# Nanobody substitutions at a helical surface of the terminase small subunit

The nanobody covered a largely helical surface of the terminase small subunit, where exposed leucines lay among charged side chains, next to a loop bearing a proline and a histidine. All structures and binding effects described here, however plausible, were computed rather than measured.

Target sequence: MSLYSQFATDKEAEVEGVWVEYGANEDKSVPAFKISRMSKANKKYTKALERATRPHRRAIELETMNNDLAERLFMEVFVDTVLLDWKNIKQRDGVELEFSKKNALKLFEDLPELYDDLQEKAKKASLFREETLEEEAGN

Starting nanobody: QLQLVESGGGLVQAGGSLRLSCTASGSAFFMGWFRQGPGKEREFVAVIWVDSGKAYYVDSVKGRFTISRDNAKNTLYLQMNSLKSEDTAVYYCAASSGSLGPALDYWGKGTRVTVSS

Computed backbone of the complex, before any changes:
């Protein structure tokens, strides 16, 4: 096992995204989210974050920014840049939920632990490793 | 392309009230008020998401200021009560059309509020 197989990432997957699956629905379909990498190397993400936070720079530096506002701004940037697509996402009544910014924000408001999990996965280089992606493509 | 025009600034005594207005030339996604006091950098005061009406405030104004919106008039308001001398500033309206997420791309020219003690 080389340092490259342990740490190298697929640069196209970091931008174009990878699918993250969750447990199957009652109809056996698999809910999945397509996410790009949430890192300093992702220019779409870093540019959007800089623009969203620029008016608040002083409050951020002084640690006086409203926490709820900060969390909402980060969620908005995540949905705009890191979250690329989804499939097989059902509402409580079983009706398919179409992928959109409005629906994503509502879903993450309703299920904040799902949002937390996706955010953590988007930060992990291991999801975008060449070795991991090759194993998933072979399946 | 979105134009924002503030009004309602003026001179008021400490403890008094003032209502600021900001009229937008078109649809906005996210709007807010920022202020710049003498010798200070511009700081956040309050923001509101247009569709949900959810609002956020800087701690120093919470309970004294209320942000609101009249969607029919495309007008944003800031009701300022129990004014203090430290509220003296030029107040700016800012907005996002939504094309770049919550980025505040559009800014008014500002309206001056002076609170005398």
């Amino acid at each position: 096992m080389s340092l490259y197989s342990q740490f190298a990432t697929d640069k196209e997957a970091e931008v174009e995204g990878v699918w993250v699956e969750y447990g199957a629905n009652e109809d056996k379909s698999v809910p999945a989210f397509k996410i790009s990498r949430m890192s300093k190397a992702n220019k779409k993400y870093t540019k959007a974050l800089e623009r969203a936070t620029r008016p608040h720079r002083r409050a951020i530096e002084l640690e006086t920014m409203n926490n709820d506002l900060a969390e909402r701004l980060f969620m908005e940037v995540f949905v705009d840049t890191v979250l690329l697509d989804w499939k097989n996402i059902k509402q409580r009544d079983g009706v398919e939920l179409e992928f959109s910014k409005k629906n994503a924000l509502k879903l993450f408001e309703d299920l904040p632990e799902l949002y937390d999990d996706l955010q953590e996965k988007a930060k992990k280089a291991s999801l975008f490793r060449e070795e991991t992606l090759e194993e998933e493509a072979g399946n | 392309q979105l134009q924002l025009v503030e009004s309602g600034g003026g001179l008021v005594q400490a403890g008094g009230s003032l209502r600021l207005s900001c009229t937008a030339s078109g649809s906005a996604f996210f709007m807010g008020w920022f202020r710049q006091g003498p010798g200070k950098e511009r700081e956040f005061v309050a923001v509101i998401w247009v569709d949900s009406g959810k609002a956020y405030y800087v701690d120093s104004v919470k309970g004294r200021f209320t942000i609101s919106r009249d969607n029919a008039k495309n007008t944003l308001y800031l009701q300022m009560n129990s004014l203090k001398s430290e509220d003296t500033a030029v107040y700016y309206c800012a907005a996002s059309s939504g094309s770049l997420g919550p980025a505040l791309d559009y800014w008014g020219k500002g309206t001056r509020v002076t609170v005398s003690s």

Residues are numbered sequentially along each chain, without an antibody numbering scheme. In the starting model, the binder lay across the target helix carrying D68, L69, R72, L73 and E76, and extended to target R51, P55 and H56.

## The helical face around target L73 and E76

The first mutant was F29I+F30D+L104I. Binder F29 had grazed target E76 and K101, while F30 had rested on target L73 and L104 on target P55. Against the starting design, the mutant was predicted to bind far more weakly, and it could not be placed reliably. A carboxylate beside a leucine may have been costly, but the three effects were inseparable.

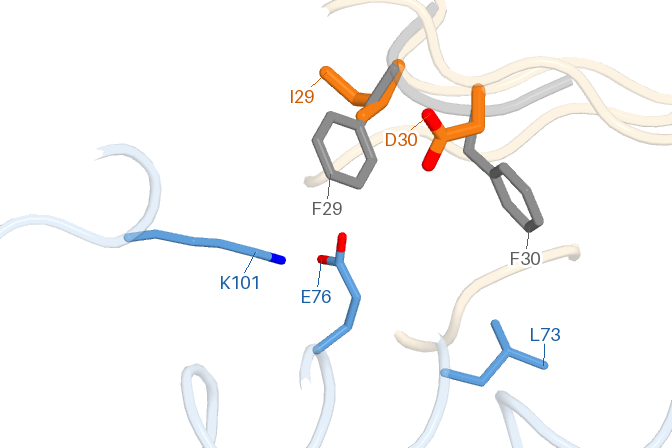
F29I and F30D, overlaid on the earlier pose near target L73, E76 and K101, with old side chains in gray, new ones in orange and target residues in blue. Only one of the repeated predictions is pictured each time, with dashes for its possible hydrogen bonds; the description keeps to bonds found in a majority of the models.

W49L replaced a binder tryptophan that lay against target L69, R72, L73 and E76 and hydrogen-bonded to E76. The computed result read as a probable loss in affinity. No dependable pose emerged, but leucine presumably could not cover as much of the helix, and its side chain has no hydrogen-bond donor.

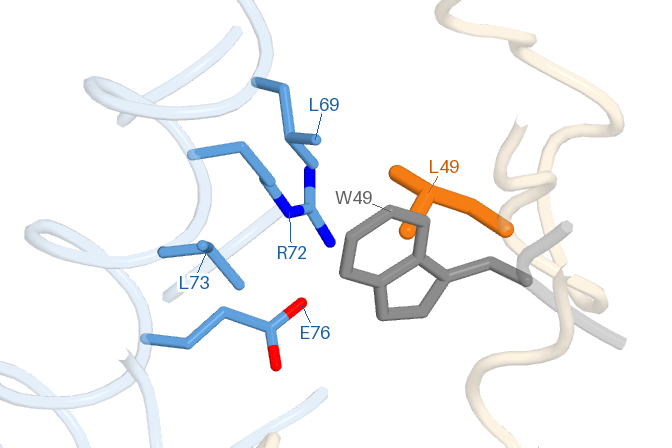
W49L beside target L69, R72, L73 and E76.

W49V+A103Y+L104F changed the same tryptophan along with binder A103 and L104, which had touched target R51 and P55, respectively. The mutant's modelled affinity seemed far lower than that of the starting design, and its placement was uncertain. Loss of the indole, crowding by two new rings, or both could have been responsible.

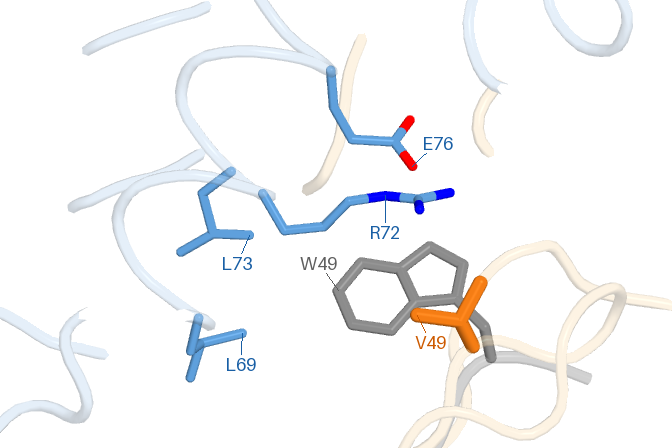
W49V with target L69, R72, L73 and E76.

P102N removed a binder proline seated against target L73 and E76. Relative to the starting design, much weaker binding was predicted. Although the new contacts were unresolved, a polar, more flexible asparagine plausibly gave up both nonpolar packing and the proline's restraint on the binder loop.

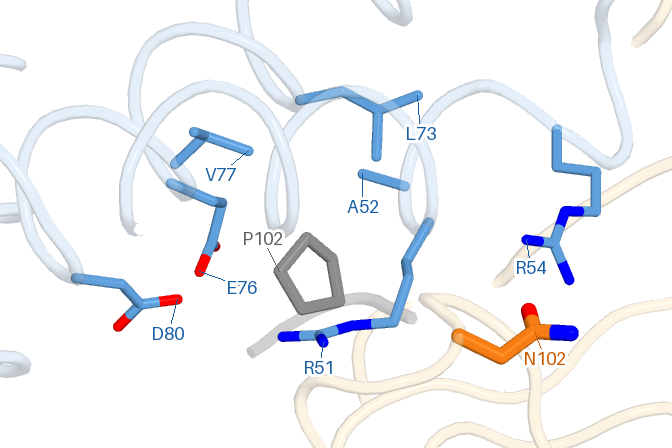
P102N, superposed on the earlier pose, among target R51, A52, R54, L73, E76, V77 and D80.

W49E+Y56N+P102M altered both of these contacts with the helix, as well as binder Y56, which had covered target D68 and L69. The prediction pointed to a large loss in affinity, with no settled pose. A glutamate near target E76 might have added repulsion to the loss of aromatic surface, although this was not tested alone.

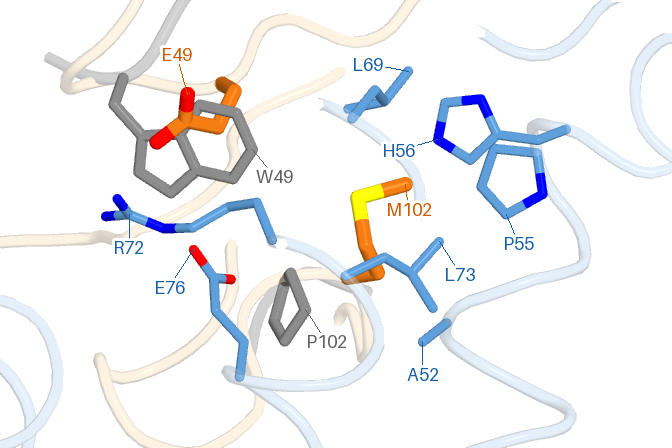
P102M and W49E near target A52, P55, H56, L69, R72, L73 and E76.

## The flanks at target D68, R51 and K101

Y56S took away only the binder ring over target D68 and L69. Predicted affinity appeared far lower than for the starting design. The mutant had no trustworthy pose, but serine was probably too short to maintain the packing.

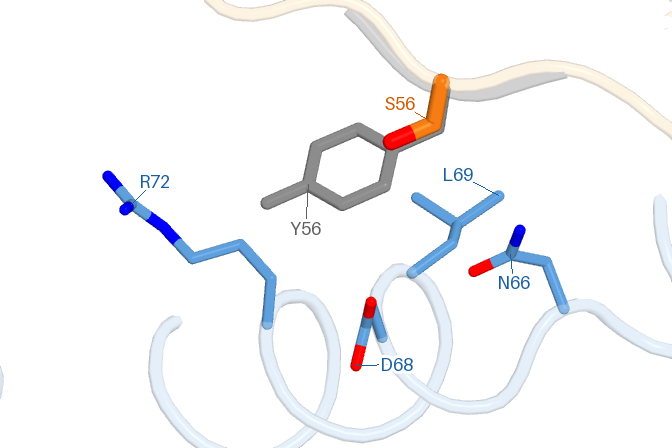
Y56S, laid onto the earlier pose, with target N66, D68, L69 and R72.

A103E put an acid in place of the binder alanine touching target R51. This mutant was expected to bind more weakly than the starting design, and its orientation remained uncertain. Glutamate can pair with arginine, but the position may have lacked the room or geometry for a salt bridge.

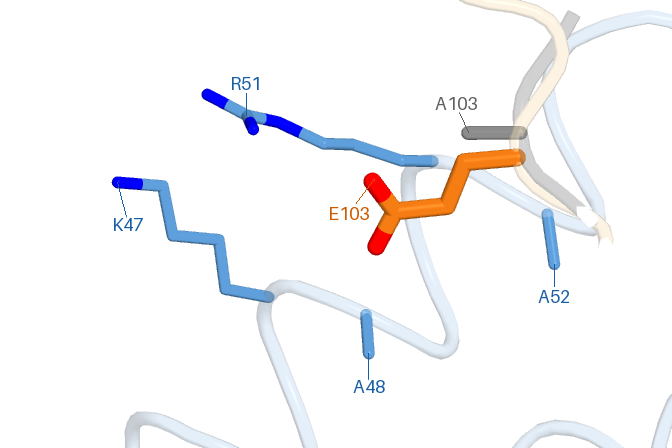
A103E beside target K47, A48, R51 and A52.

F29L+Y56F+P102H changed the binder's light contact with target E76 and K101, its ring over D68 and L69, and its proline against L73 and E76. A large drop in affinity was the computed outcome, and no contacts could be assigned. Losing the proline may have sufficed, as with P102N, so the result said little about the hydroxyl of Y56.

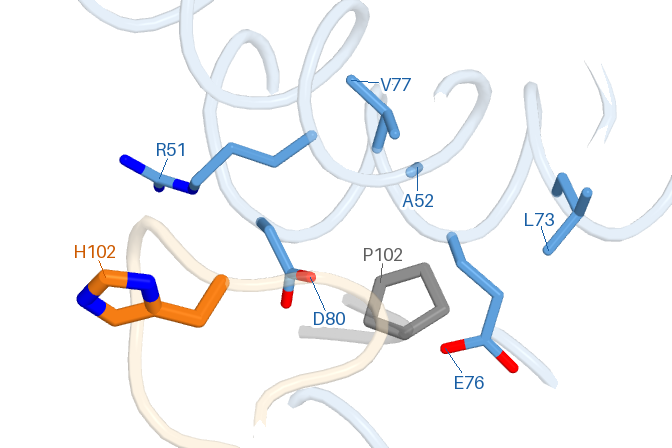
P102H, overlaid on the earlier pose, among target R51, A52, L73, E76, V77 and D80.

F29Y added a hydroxyl to the binder ring that had only brushed target E76 and K101. Its predicted affinity was far higher than that of the starting design. Y29 packed against both residues and formed a hydrogen bond to E76, suggesting that a donor at the tip of the ring had secured a loose contact. This mutant became the best design so far, and Y29 was carried forward.

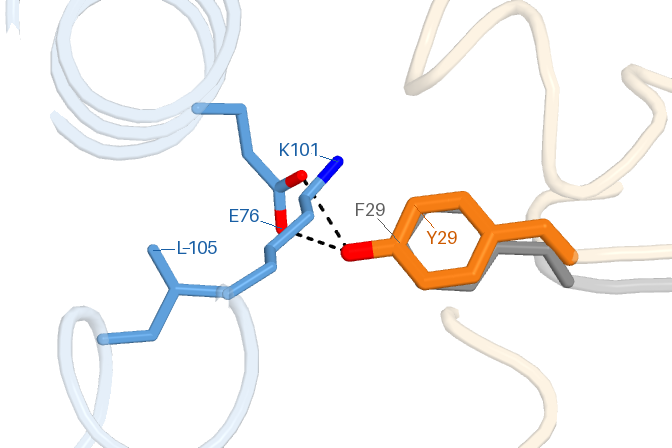
F29Y with target E76, K101 and L105.

## The patch around target L69 and R72

V47I+Y56W+L104P altered binder residues that had touched target L69 (V47), D68 and L69 (Y56), and P55 (L104). Compared with the best design so far, it was predicted to bind far more weakly. Each new side chain kept the same partners, and binder P102 gained a contact with target A52, but binder F30 lost target L73 and binder W107 lost target P55. The bulkier residues or the proline may have shifted the fit at the expense of other positions.

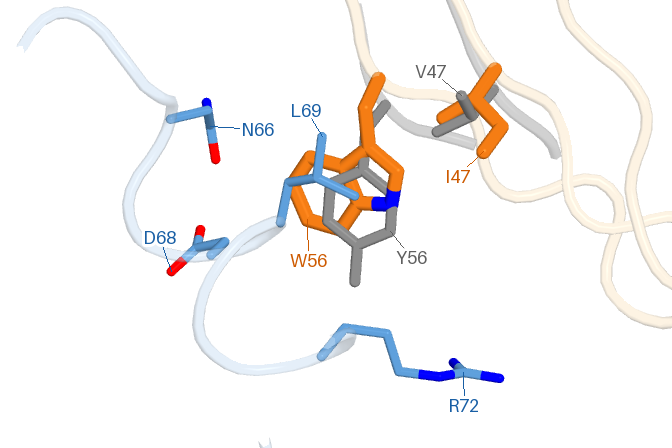
Y56W and V47I near target N66, D68, L69 and R72.

Y56H placed an imidazole where the binder tyrosine had met target D68 and L69. The calculation indicated a steep loss in affinity and gave no reliable pose. Aromatic character alone was apparently insufficient, perhaps because the smaller, more polar histidine was a poor partner for target L69.

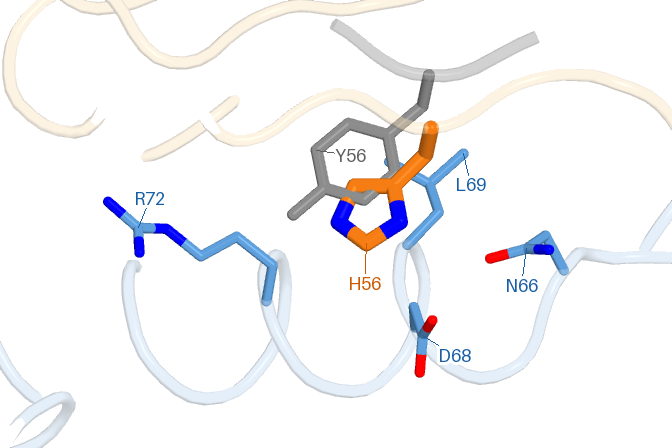
Binder Y56H beside target N66, D68, L69 and R72.

Y56R+D105N replaced the same tyrosine together with binder D105, which had made only glancing contact with target R54. Modelled affinity seemed far below that of the best design so far, and the arrangement was unresolved. Any attraction between the arginine and target D68 presumably failed to offset the loss of the ring, the aspartate's charge, or both.

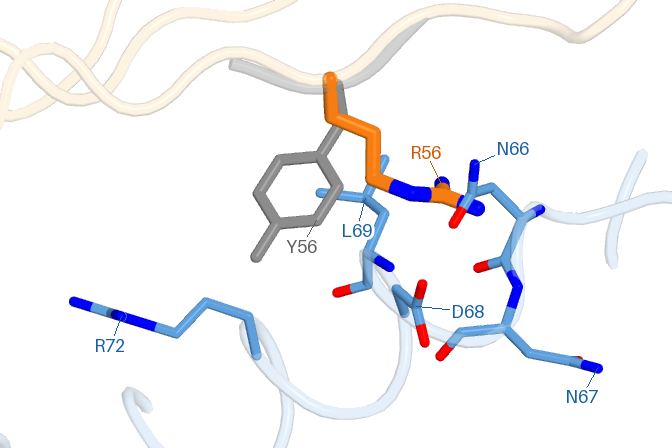
Y56R, superposed on the earlier pose, with target N66, N67, D68, L69 and R72.

Y29F+W49L+D105Y removed the binder groups that hydrogen-bonded to target E76 and changed the aspartate near target R54. Against the best design so far, much weaker binding was expected. No convincing pose was obtained, but the result agreed with the single substitutions, which had favored tyrosine over phenylalanine at position 29 and tryptophan over leucine at 49.

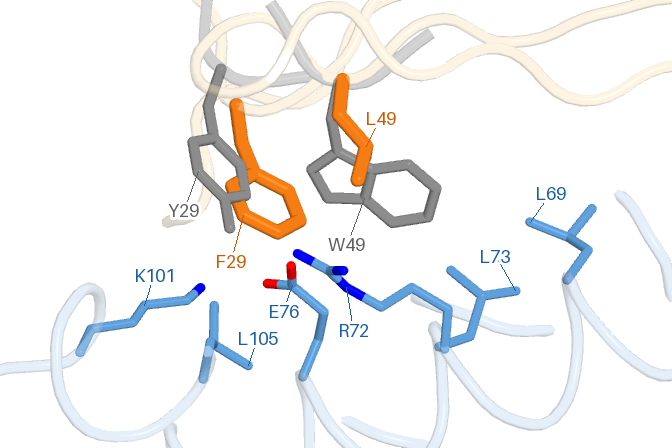
W49L and Y29F, laid onto the earlier pose, near target L69, R72, L73, E76, K101 and L105.

Y56M+L100E changed the binder tyrosine over target D68 and L69, and a leucine with no persistent target contact. The prediction read as a probable gain in affinity. M56 retained both partners and reached target R72, while E100 formed a backbone hydrogen bond with target K101. Binder F44, V47 and W49 lost their respective contacts with target H56, L69 and L73. Methionine may have been long and nonpolar enough to stand in for tyrosine, and glutamate may have suited the nearby basic residues, but neither could be credited alone. Both passed into the new best design so far.

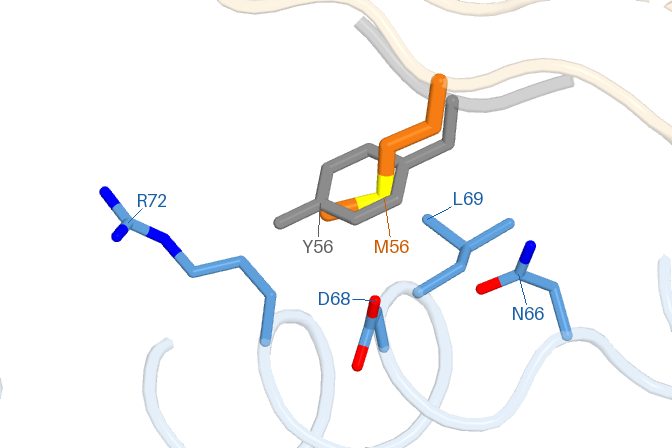
Y56M with target N66, D68, L69 and R72.

F30L+S52D+M56Y restored the binder tyrosine where methionine had touched target D68, L69 and R72. Binder F30 had rested on target L73, whereas S52 had lacked a stable partner. The mutant's computed affinity appeared higher than that of the best design so far. D52 formed a salt bridge with target R72, Y56 kept the methionine's partners, and L30 made no lasting contact. The three contacts lost in the preceding mutant returned, although binder Y29 and E100 parted from target K101 and binder E41 no longer packed against target R58. The new charge pair and recovered packing plausibly outweighed these losses, though no substitution was isolated. All three were retained.

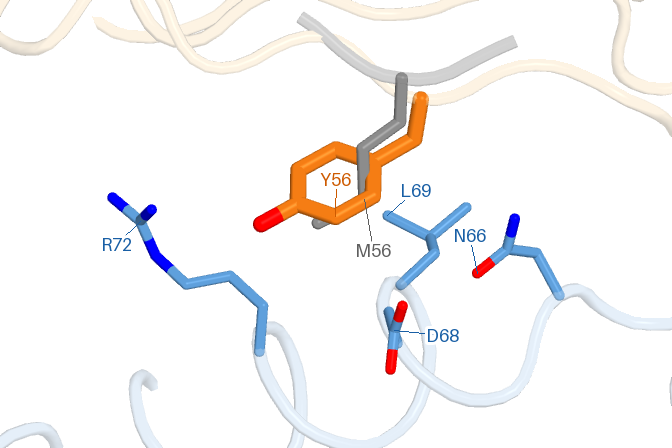
M56Y beside target N66, D68, L69 and R72.

## The interface as a whole

The best design overall carried F29Y+F30L+S52D+L100E. Its interface was modelled with confidence, and it was predicted to bind far more tightly than the starting nanobody.

Final sequence: QLQLVESGGGLVQAGGSLRLSCTASGSAYLMGWFRQGPGKEREFVAVIWVDDGKAYYVDSVKGRFTISRDNAKNTLYLQMNSLKSEDTAVYYCAASSGSEGPALDYWGKGTRVTVSS

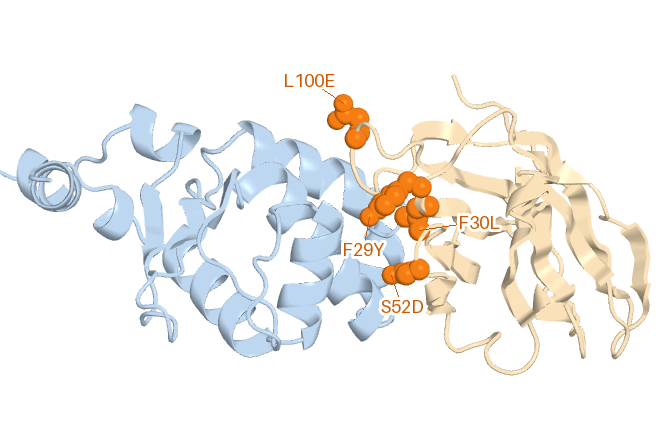
The final complex, with the target in pale blue, the binder in pale orange and side chains that differ from the start as orange spheres.

The predictions favored broad packing over target L69 and L73, combined with hydrogen bonds to target E76. Binder W49 supplied both, and tyrosine at 29, another donor to E76, gave the only gain traceable to one substitution. Proline was preferred at binder position 102 and a small residue at 103. Position 56 appeared to need substantial nonpolar surface, from tyrosine or, in combination with E100, methionine. Binder F34, F44, V47 and W107 completed the packing across target P55, H56 and L69.

Around this core, the favored design had complementary charges, with binder E41, D52, K54 and D105 forming salt bridges to target R58, R72, E109 and R51, respectively, and binder E100 resting against R51. Their individual contributions were not established. The predictions argued against shrinking W49, replacing P102, putting a small or strongly polar residue at binder position 56, or crowding a glutamate into position 103 merely because an opposite charge lay nearby.